# Design review: a minibinder against a Bacillaceae sterol-binding domain

The target is a sterol-binding domain-containing protein from Bacillaceae.

Target sequence: MTSAIENYTIQEISKKTATLMNEQPGPIKELGITYQFTIIDEDYAFQMHFDHGVVTVHEELSYEPACTLFLSGKSFKKLLIGQLNGTAAYMMGKLKVNGSLVHAIKMEGLLRQYELGRYFEK

Starting binder: EEEVEFIFFFLFSKDNDIIILVIDQLEEVVKENDFDEEFKEELLEILEEIREILENGEVSVEDVLELLVELIEKIRDYVNQ

Computed backbone of the complex, before any changes:
């Protein structure tokens, strides 16, 4: 299966991802946390706020995030569809993390669990 | 108590997948980088011990994740020196 995620804006990706997670909330049922994604080459940031089986996307950045990931739009798209070695990216400075690295690892695992690449075909 | 045990068993299975992912990512980093042989051997021994601990199910997932984070930070410091 080949993903065409590069054809989507970050805004489209964040909203579609939240929709998919809310439709299959099992993996997010135990989460009570806010992540922030800061897309360093697009002057764009958003938060994913998880509240026990529901996720919402916030561009106003009104929550205090437990974990903020700083990465390029290209790296974010790779991370989302499971094609980024997050550990290598962190070690080389392509992924910066403010907050718990444990939370960042769990987010990467969560994204891979959803296998999101199949949902970005156009 | 029983709900906690059920949730723990279910989460343990998923947390093992996350730990294996990080171990595989670290092994890739070690293999693709020009680390001195002694440092590389030390890292691979630690990763093997963690993998064995997971297979035996003898420690909490959180403890293993904390060990992996320490290892990740050690490698990052090495690479960025």
């Amino acid at each position: 299966m080949t993903s065409a995620i590069e054809n989507y804006t970050i805004q489209e990706i964040s909203k579609k991802t939240a929709t998919l997670m809310n439709e299959q909330p099992g993996p997010i049922k135990e989460l009570g946390i806010t992540y922030q994604f800061t897309i360093i080459d697009e002057d764009y940031a958003f938060q994913m706020h998880f509240d026990h089986g529901v996720v919402t996307v916030h561009e106003e950045l009104s929550y205090e995030p437990a974990c903020t990931l700083f990465l390029s739009g290209k790296s974010f798209k790779k991370l989302l569809i499971g094609q980024l070695n997050g550990t290598a990216a962190y070690m080389m400075g392509k992924l910066k993390v403010n907050g718990s690295l444990v939370h960042a690892i769990k987010m990467e695992g969560l994204l891979r669990q959803y296998e999101l690449g199949r949902y970005f075909e156009k | 108590e029983e709900e906690v045990e059920f949730i723990f068993f279910f989460l343990f299975s998923k947390d093992n997948d996350i730990i294996i992912l990080v171990i595989d990512q670290l092994e890739e980093v070690v293999k693709e980088n020009d680390f001195d042989e002694e440092f590389k051997e030390e890292l691979l021994e630690i990763l093997e011990e963690i993998r064995e601990i997971l297979e035996n199910g003898e420690v909490s997932v959180e403890d293993v994740l904390e060990l992996l984070v320490e290892l990740i930070e050690k490698i990052r410091d090495y690479v960025n020196q």

All structures here were computed, and each outcome is a predicted shift in binding rather than a measurement.

## Around the target's Y90, M91 and M92

Design 1 made the changes V4→D/N33→V/D36→P/D77→A in the starting binder, at positions with no lasting contact with the target. It was predicted to bind more tightly and became the parent, the design on which the next changes were made and against which they were judged. Only V33, in a binder loop, reached the target, brushing M92. So light a contact explains little. Proline may have stiffened the loop and alanine may have stabilized helix 3, but no single change can be credited.

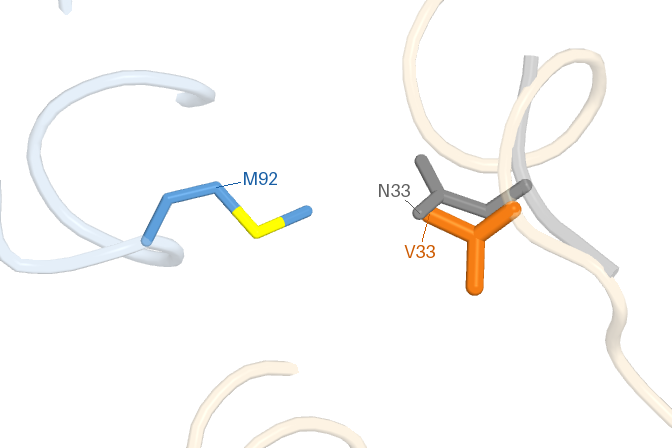
N33→V beside target M92, with the old side chain in gray, the new one in orange and the target's residues in blue. Each close-up shows one of several predicted models, with close polar atoms joined by dashes; the text follows the consensus of the predictions, so the two can differ.

Design 2 tried I72→V in binder helix 3, where the isoleucine rested against target T87, Y90 and M91. Predicted binding was much weaker, and the complex could not be modelled with confidence. Valine is just one carbon smaller, which suggests that this largely nonpolar patch needs to be filled closely.

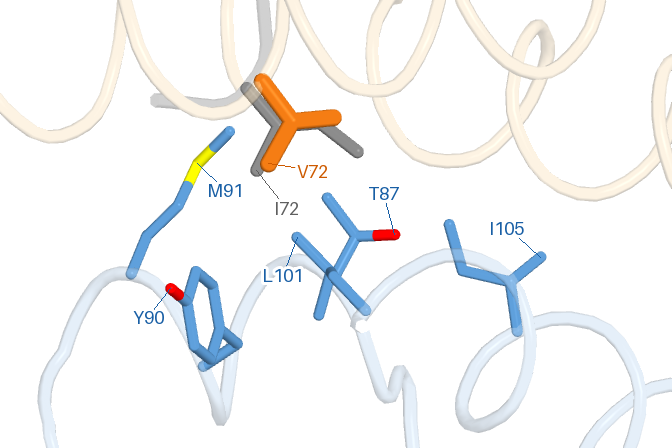
I72→V among target T87, Y90, M91, L101 and I105.

Design 3 combined K14→Q/N80→V. K14, in helix 1, grazed target Q113, while N80, at the end of helix 3, hydrogen-bonded to the backbone of target M91. The design ranked lower. Q14 gained a hydrogen bond to Q113, but V80, whose side chain cannot form one, kept only a faint contact with M91. The lost backbone bond may have been worth more than the new bond, though the changes were not tested separately.

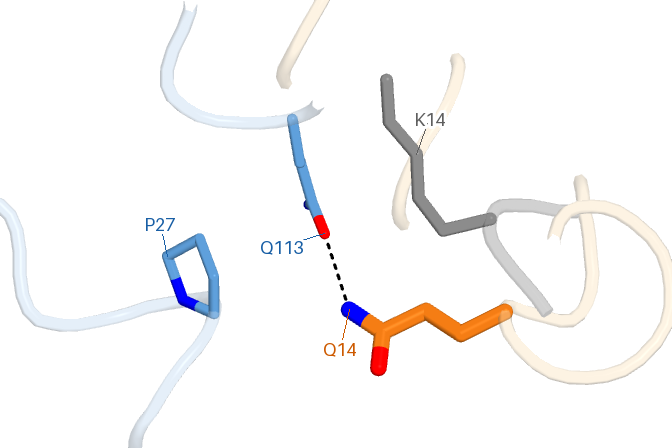
K14→Q with target P27 and Q113.

In design 4, L26→I altered a helix 1 residue lying against target T87 and M91. This was a better predicted binder, and it took over as parent. I26 touched the same residues more lightly, so the contacts do not account for the gain. Its branched shape may simply have fitted better among the binder's own helices.

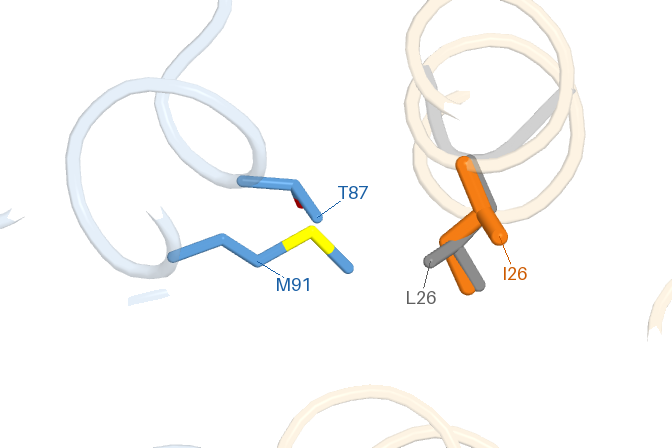
L26→I next to target T87 and M91.

Design 5 made V79→I/N80→H at the end of helix 3, where V79 leaned on target M92 and N80 bonded to the backbone of target M91. It ranked higher, and both changes were carried forward. I79 stayed against M92, while H80 kept the backbone hydrogen bond and added its own contact with M92. Unlike valine at position 80, histidine offers both a polar group and a flat ring. The pair probably covered the methionine more fully without giving up the bond.

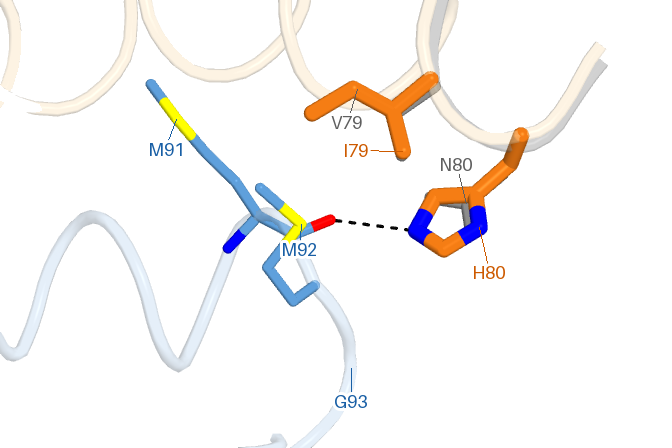
V79→I/N80→H beside target M91, M92 and G93.

## Binder helix 3, the rim by target N85 and the binder's N-terminus

Design 6 carried E28→D/E62→R/I72→V/R76→A. In the parent, E28 hydrogen-bonded to target N85 and E62 formed a salt bridge with target K106. I72 sat on its patch, and R76 lay across target Y90 and M91. The design was predicted to bind far more weakly.

D28 only skimmed N85, R62 lost the salt bridge, and A76 reached M91 but not Y90. Binder Q25 also lost its backbone hydrogen bond to N85. V72 kept its neighbors and met target L101, while binder F10 and L65 picked up target P27 and I105, respectively. I72→V had been costly alone and might explain the drop, but placing a positive charge near K106 and uncovering Y90 could have added to it.

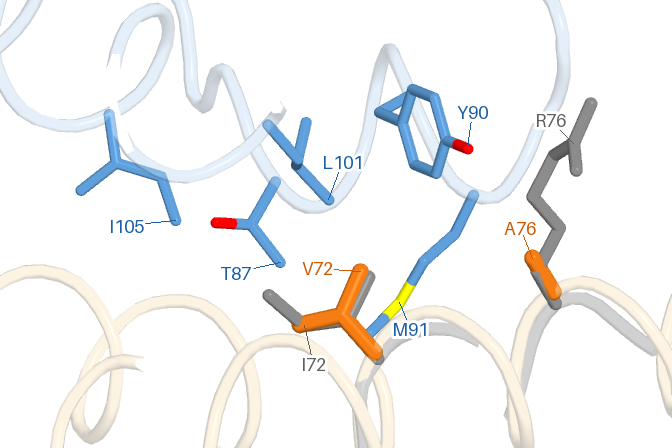
I72→V/R76→A with target T87, Y90, M91, L101 and I105.

Design 7 paired L65→H/R76→K in helix 3, replacing a leucine that touched target V102 and the arginine over target Y90 and M91. It was a much poorer predicted binder. H65 contacted V102 and K106, K76 retained both of the arginine's partners, and binder I26 settled against M91, but the salt bridge from binder E62 to K106 disappeared. The polar histidine may have disturbed that bridge, or lysine may have covered Y90 less well than arginine's flat guanidinium group.

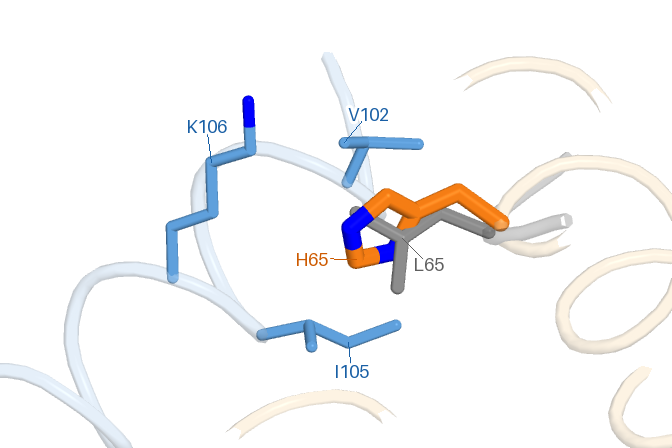
L65→H near target V102, I105 and K106.

Design 8 introduced L21→W/R76→I. L21, in helix 1, lay along target E108 and R112, and R76 again covered Y90 and M91. The result ranked far below the parent. W21 extended to target N85, I76 kept the arginine's partners, and binder I18, I26 and V33 gained contacts with target G109, M91 and M92, respectively. However, binder Q25 lost its backbone bond to N85, E73 no longer rested on Y90, and I79 left M92. The bulky tryptophan may have shifted the binder, although the loss of arginine could matter as much.

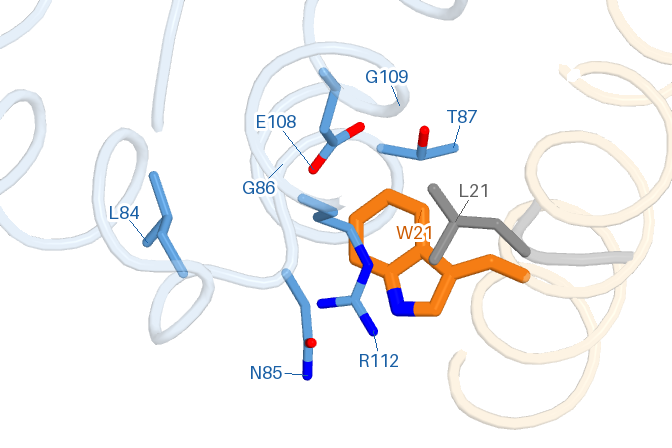
L21→W with target N85, T87, E108 and R112 among the surrounding residues.

In design 9, F8→D/E28→A replaced a helix 1 phenylalanine that made no persistent target contact and the glutamate bonded to target N85. Predicted binding was essentially unchanged, and the parent was retained. D8 stayed clear of the target and A28 only brushed N85. Unless the two changes offset each other, the E28 hydrogen bond contributed little, as is common for polar contacts exposed to water.

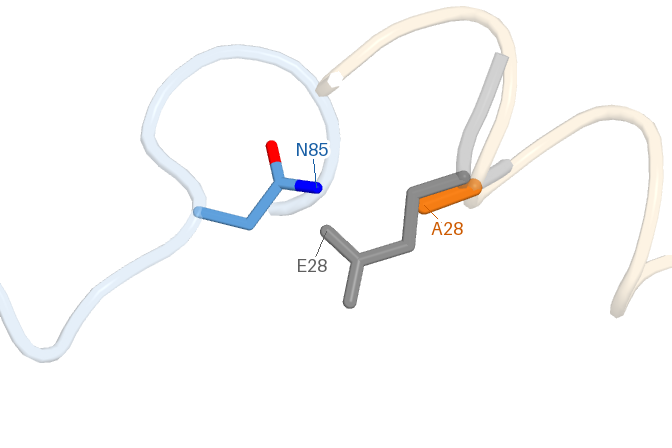
E28→A beside target N85.

Design 10 tested F8→H/R76→E, changing the same phenylalanine along with the arginine on target Y90 and M91. It ranked much lower, and no reliable bound arrangement emerged. Since position 8 had just accepted aspartate, R76→E is the likelier cause. Glutamate is shorter and oppositely charged, and is probably a poor cover for an aromatic ring and a methionine.

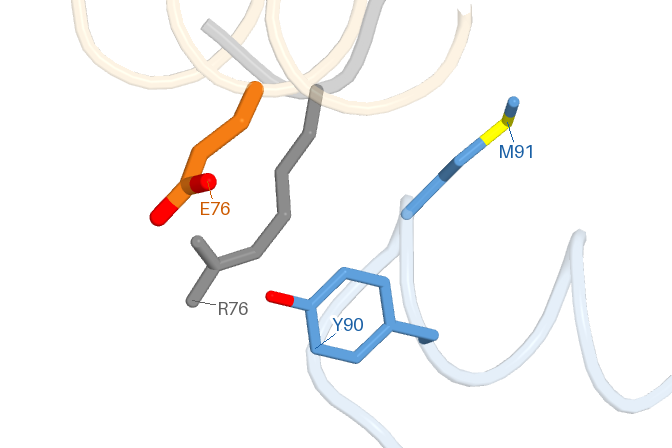
R76→E near target Y90 and M91, with the variant overlaid on the parent's pose.

Design 11 made E28→N/I79→H, at the residues that bonded to target N85 and leaned on target M92. Predicted binding weakened sharply. N28 made no lasting contact. H79 still touched M92 and binder I26 met M91, but H80 lost its bond to the M91 backbone. Binder Q25 traded its backbone bond to N85 and its original T87 bond for bonds to the backbone of target T87 and A88. Position 28 had tolerated alanine, so suspicion falls on the polar ring at 79, which may have unseated the helix end.

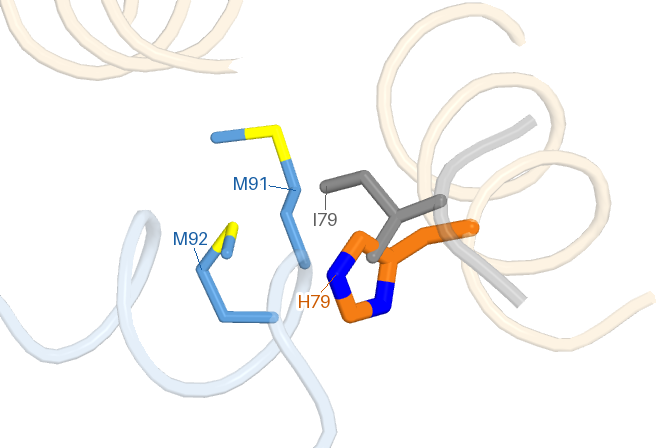
I79→H with target M91 and M92.

Design 12 changed only E2→L, at the start of helix 1 and out of contact with the target. It ranked about level with the parent and was not carried forward. L2 did not engage the target either, and a contact that appeared between binder F10 and target P27 brought no evident benefit.

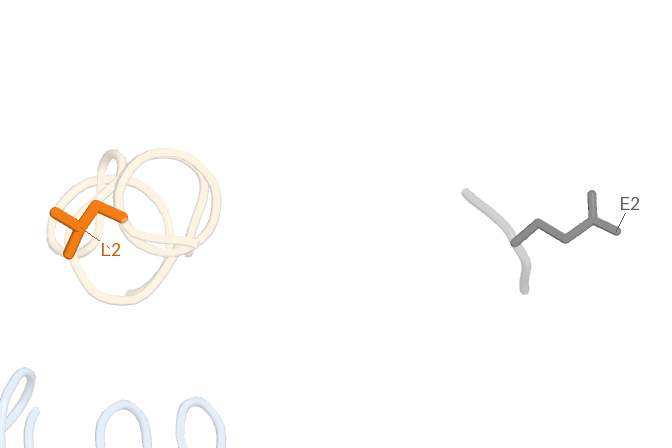
E2→L, with the old binder overlaid on the new pose and no target residue close enough to draw.

## Along the target helix from V102 to E108

Design 13 tried V22→F in helix 1, where the valine sat against target I105. This made a far poorer predicted binder. F22 touched both I105 and E108, while binder L21 lost its contact with E108. The space probably suits a small side chain, and the ring may have pushed the helix away or crowded the acidic E108.

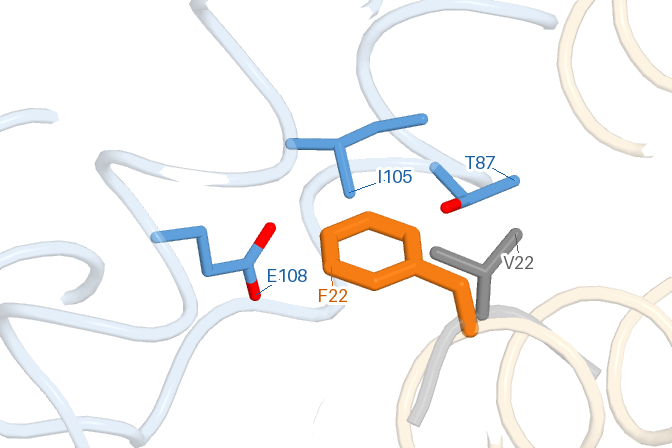
V22→F among target T87, I105 and E108.

Design 14 made L65→Y, replacing the helix 3 leucine that touched target V102. It was predicted to bind more tightly and became the new parent. Y65 spanned target V102, I105 and K106, and the E62 salt bridge survived, although binder L21 slipped off target E108. The tyrosine ring likely covered more nonpolar surface, including the hydrocarbon part of the lysine. The smaller, more polar histidine in design 7 had not reached I105.

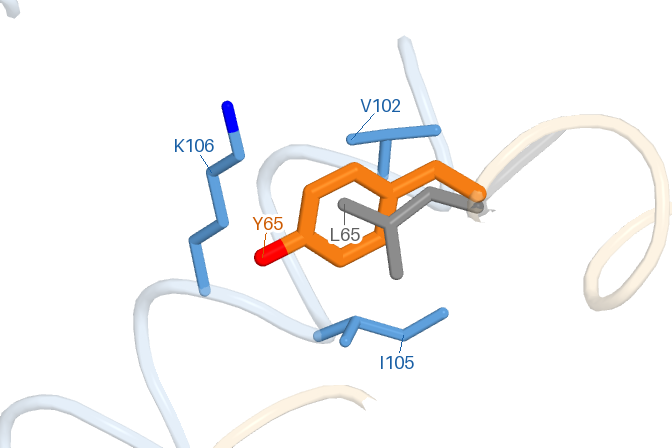
L65→Y with target V102, I105 and K106.

Design 15 applied E2→L to the new parent, in which E2 still had no target partner. The ranking hardly moved, and the change was dropped. L2 again stayed away from the target, consistent with a position that has little say in the interface.

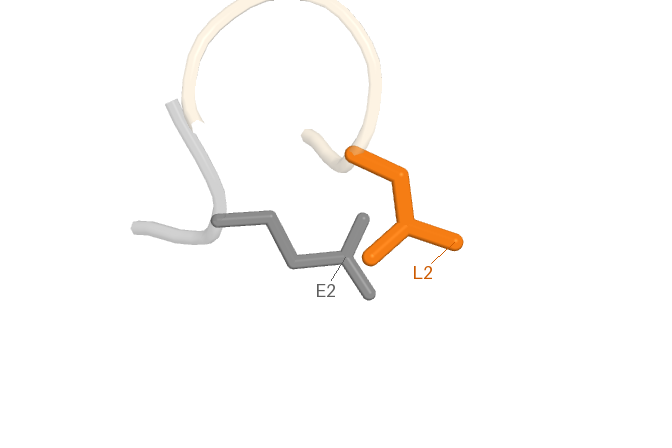
E2→L, shown with the old binder superposed on the new pose and no target residue in range.

Design 16 returned to V22→F, with the valine still against target I105. It was predicted to bind much more weakly, and this time no trustworthy complex was obtained. Having Y65 on the same stretch of target apparently made no room for a ring at 22.

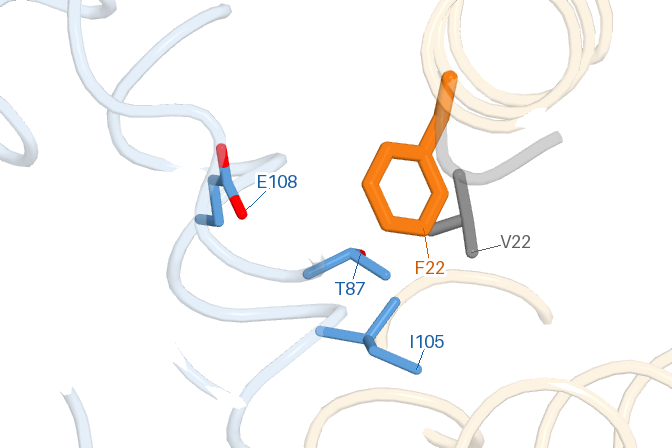
V22→F near target T87, I105 and E108, with the variant placed on the parent's pose.

Design 17 combined E1→N/I72→V. E1, at the binder's free end, had no regular target contact, whereas I72 met target T87, Y90 and M91. The design ranked far lower. N1 remained uninvolved, V72 held Y90 and M91 but lost T87, and binder I18 lost target K106. Together with design 2, this points to the shortened side chain at 72.

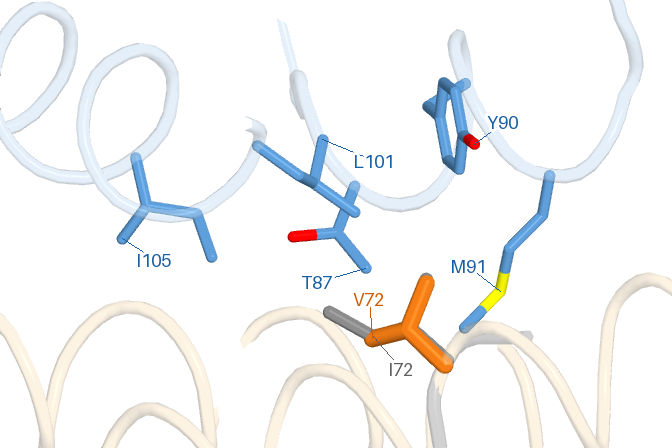
I72→V with target T87, Y90, M91, L101 and I105.

Design 18 made E3→Y/V22→M/V29→A/I72→L. E3 lay off the interface, V22 touched target I105, V29 in helix 1 touched target A88 and M91, and I72 occupied its usual patch. Predicted binding fell steeply, and the binder's placement was too uncertain to read contacts from. Enlarging 22, trimming 29 and reshaping 72 could each have spoiled the nonpolar fit, and their effects cannot be separated.

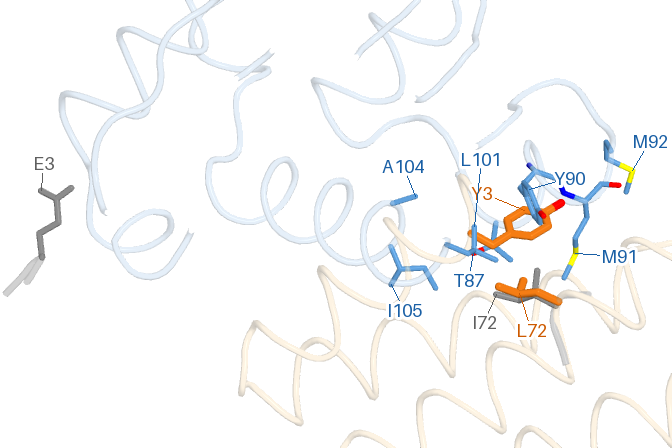
E3→Y/I72→L on the parent's pose, with target T87, Y90, M91, L101 and I105 among the residues drawn.

## The interface as a whole

Design 14 was the best overall, carrying V4→D/L26→I/N33→V/D36→P/L65→Y/D77→A/V79→I/N80→H. It was a far better predicted binder than the starting design, and its interface was modelled with confidence.

Final binder: EEEDEFIFFFLFSKDNDIIILVIDQIEEVVKEVDFPEEFKEELLEILEEIREILENGEVSVEDVYELLVELIEKIRAYIHQ

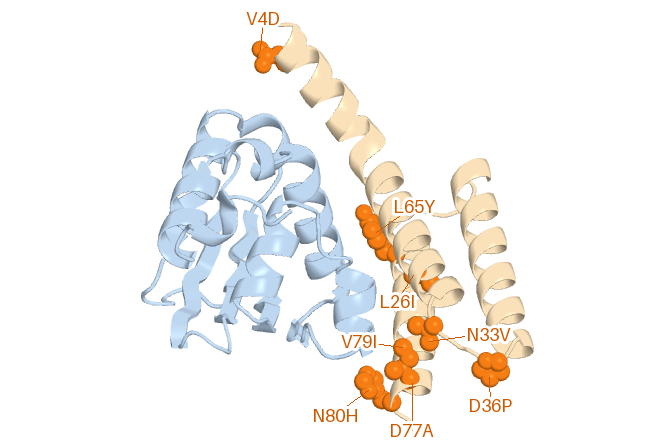
The final complex, with the target in pale blue, the binder in pale orange and the side chains that differ from the start as orange spheres.

The predictions favor close nonpolar coverage of the target's T87–M92 stretch and its L101–K106 helix face by binder helices 1 and 3. Single changes give the firmest guidance: isoleucine rather than valine at 72, valine rather than phenylalanine at 22, isoleucine over leucine at 26, and tyrosine over leucine at 65.

Combined changes suggest keeping a branched nonpolar residue at 79 against target M92, and a residue such as histidine at 80 that can bond to the target's M91 backbone. They also favor arginine at 76 over target Y90. Every design that replaced it ranked far lower, though it was never changed alone. Binder Q25's hydrogen bonds to target N85 and T87, and E62's salt bridge to target K106, look worth preserving, since their loss accompanied large drops.

Position 2 appears free to vary, and 8 and 28 probably have some latitude. The predictions argue against shrinking 72 or adding bulk at 22 and, less certainly, against tryptophan at 21 or histidine at 65 or 79. New contacts seldom made up for disturbing the existing fit.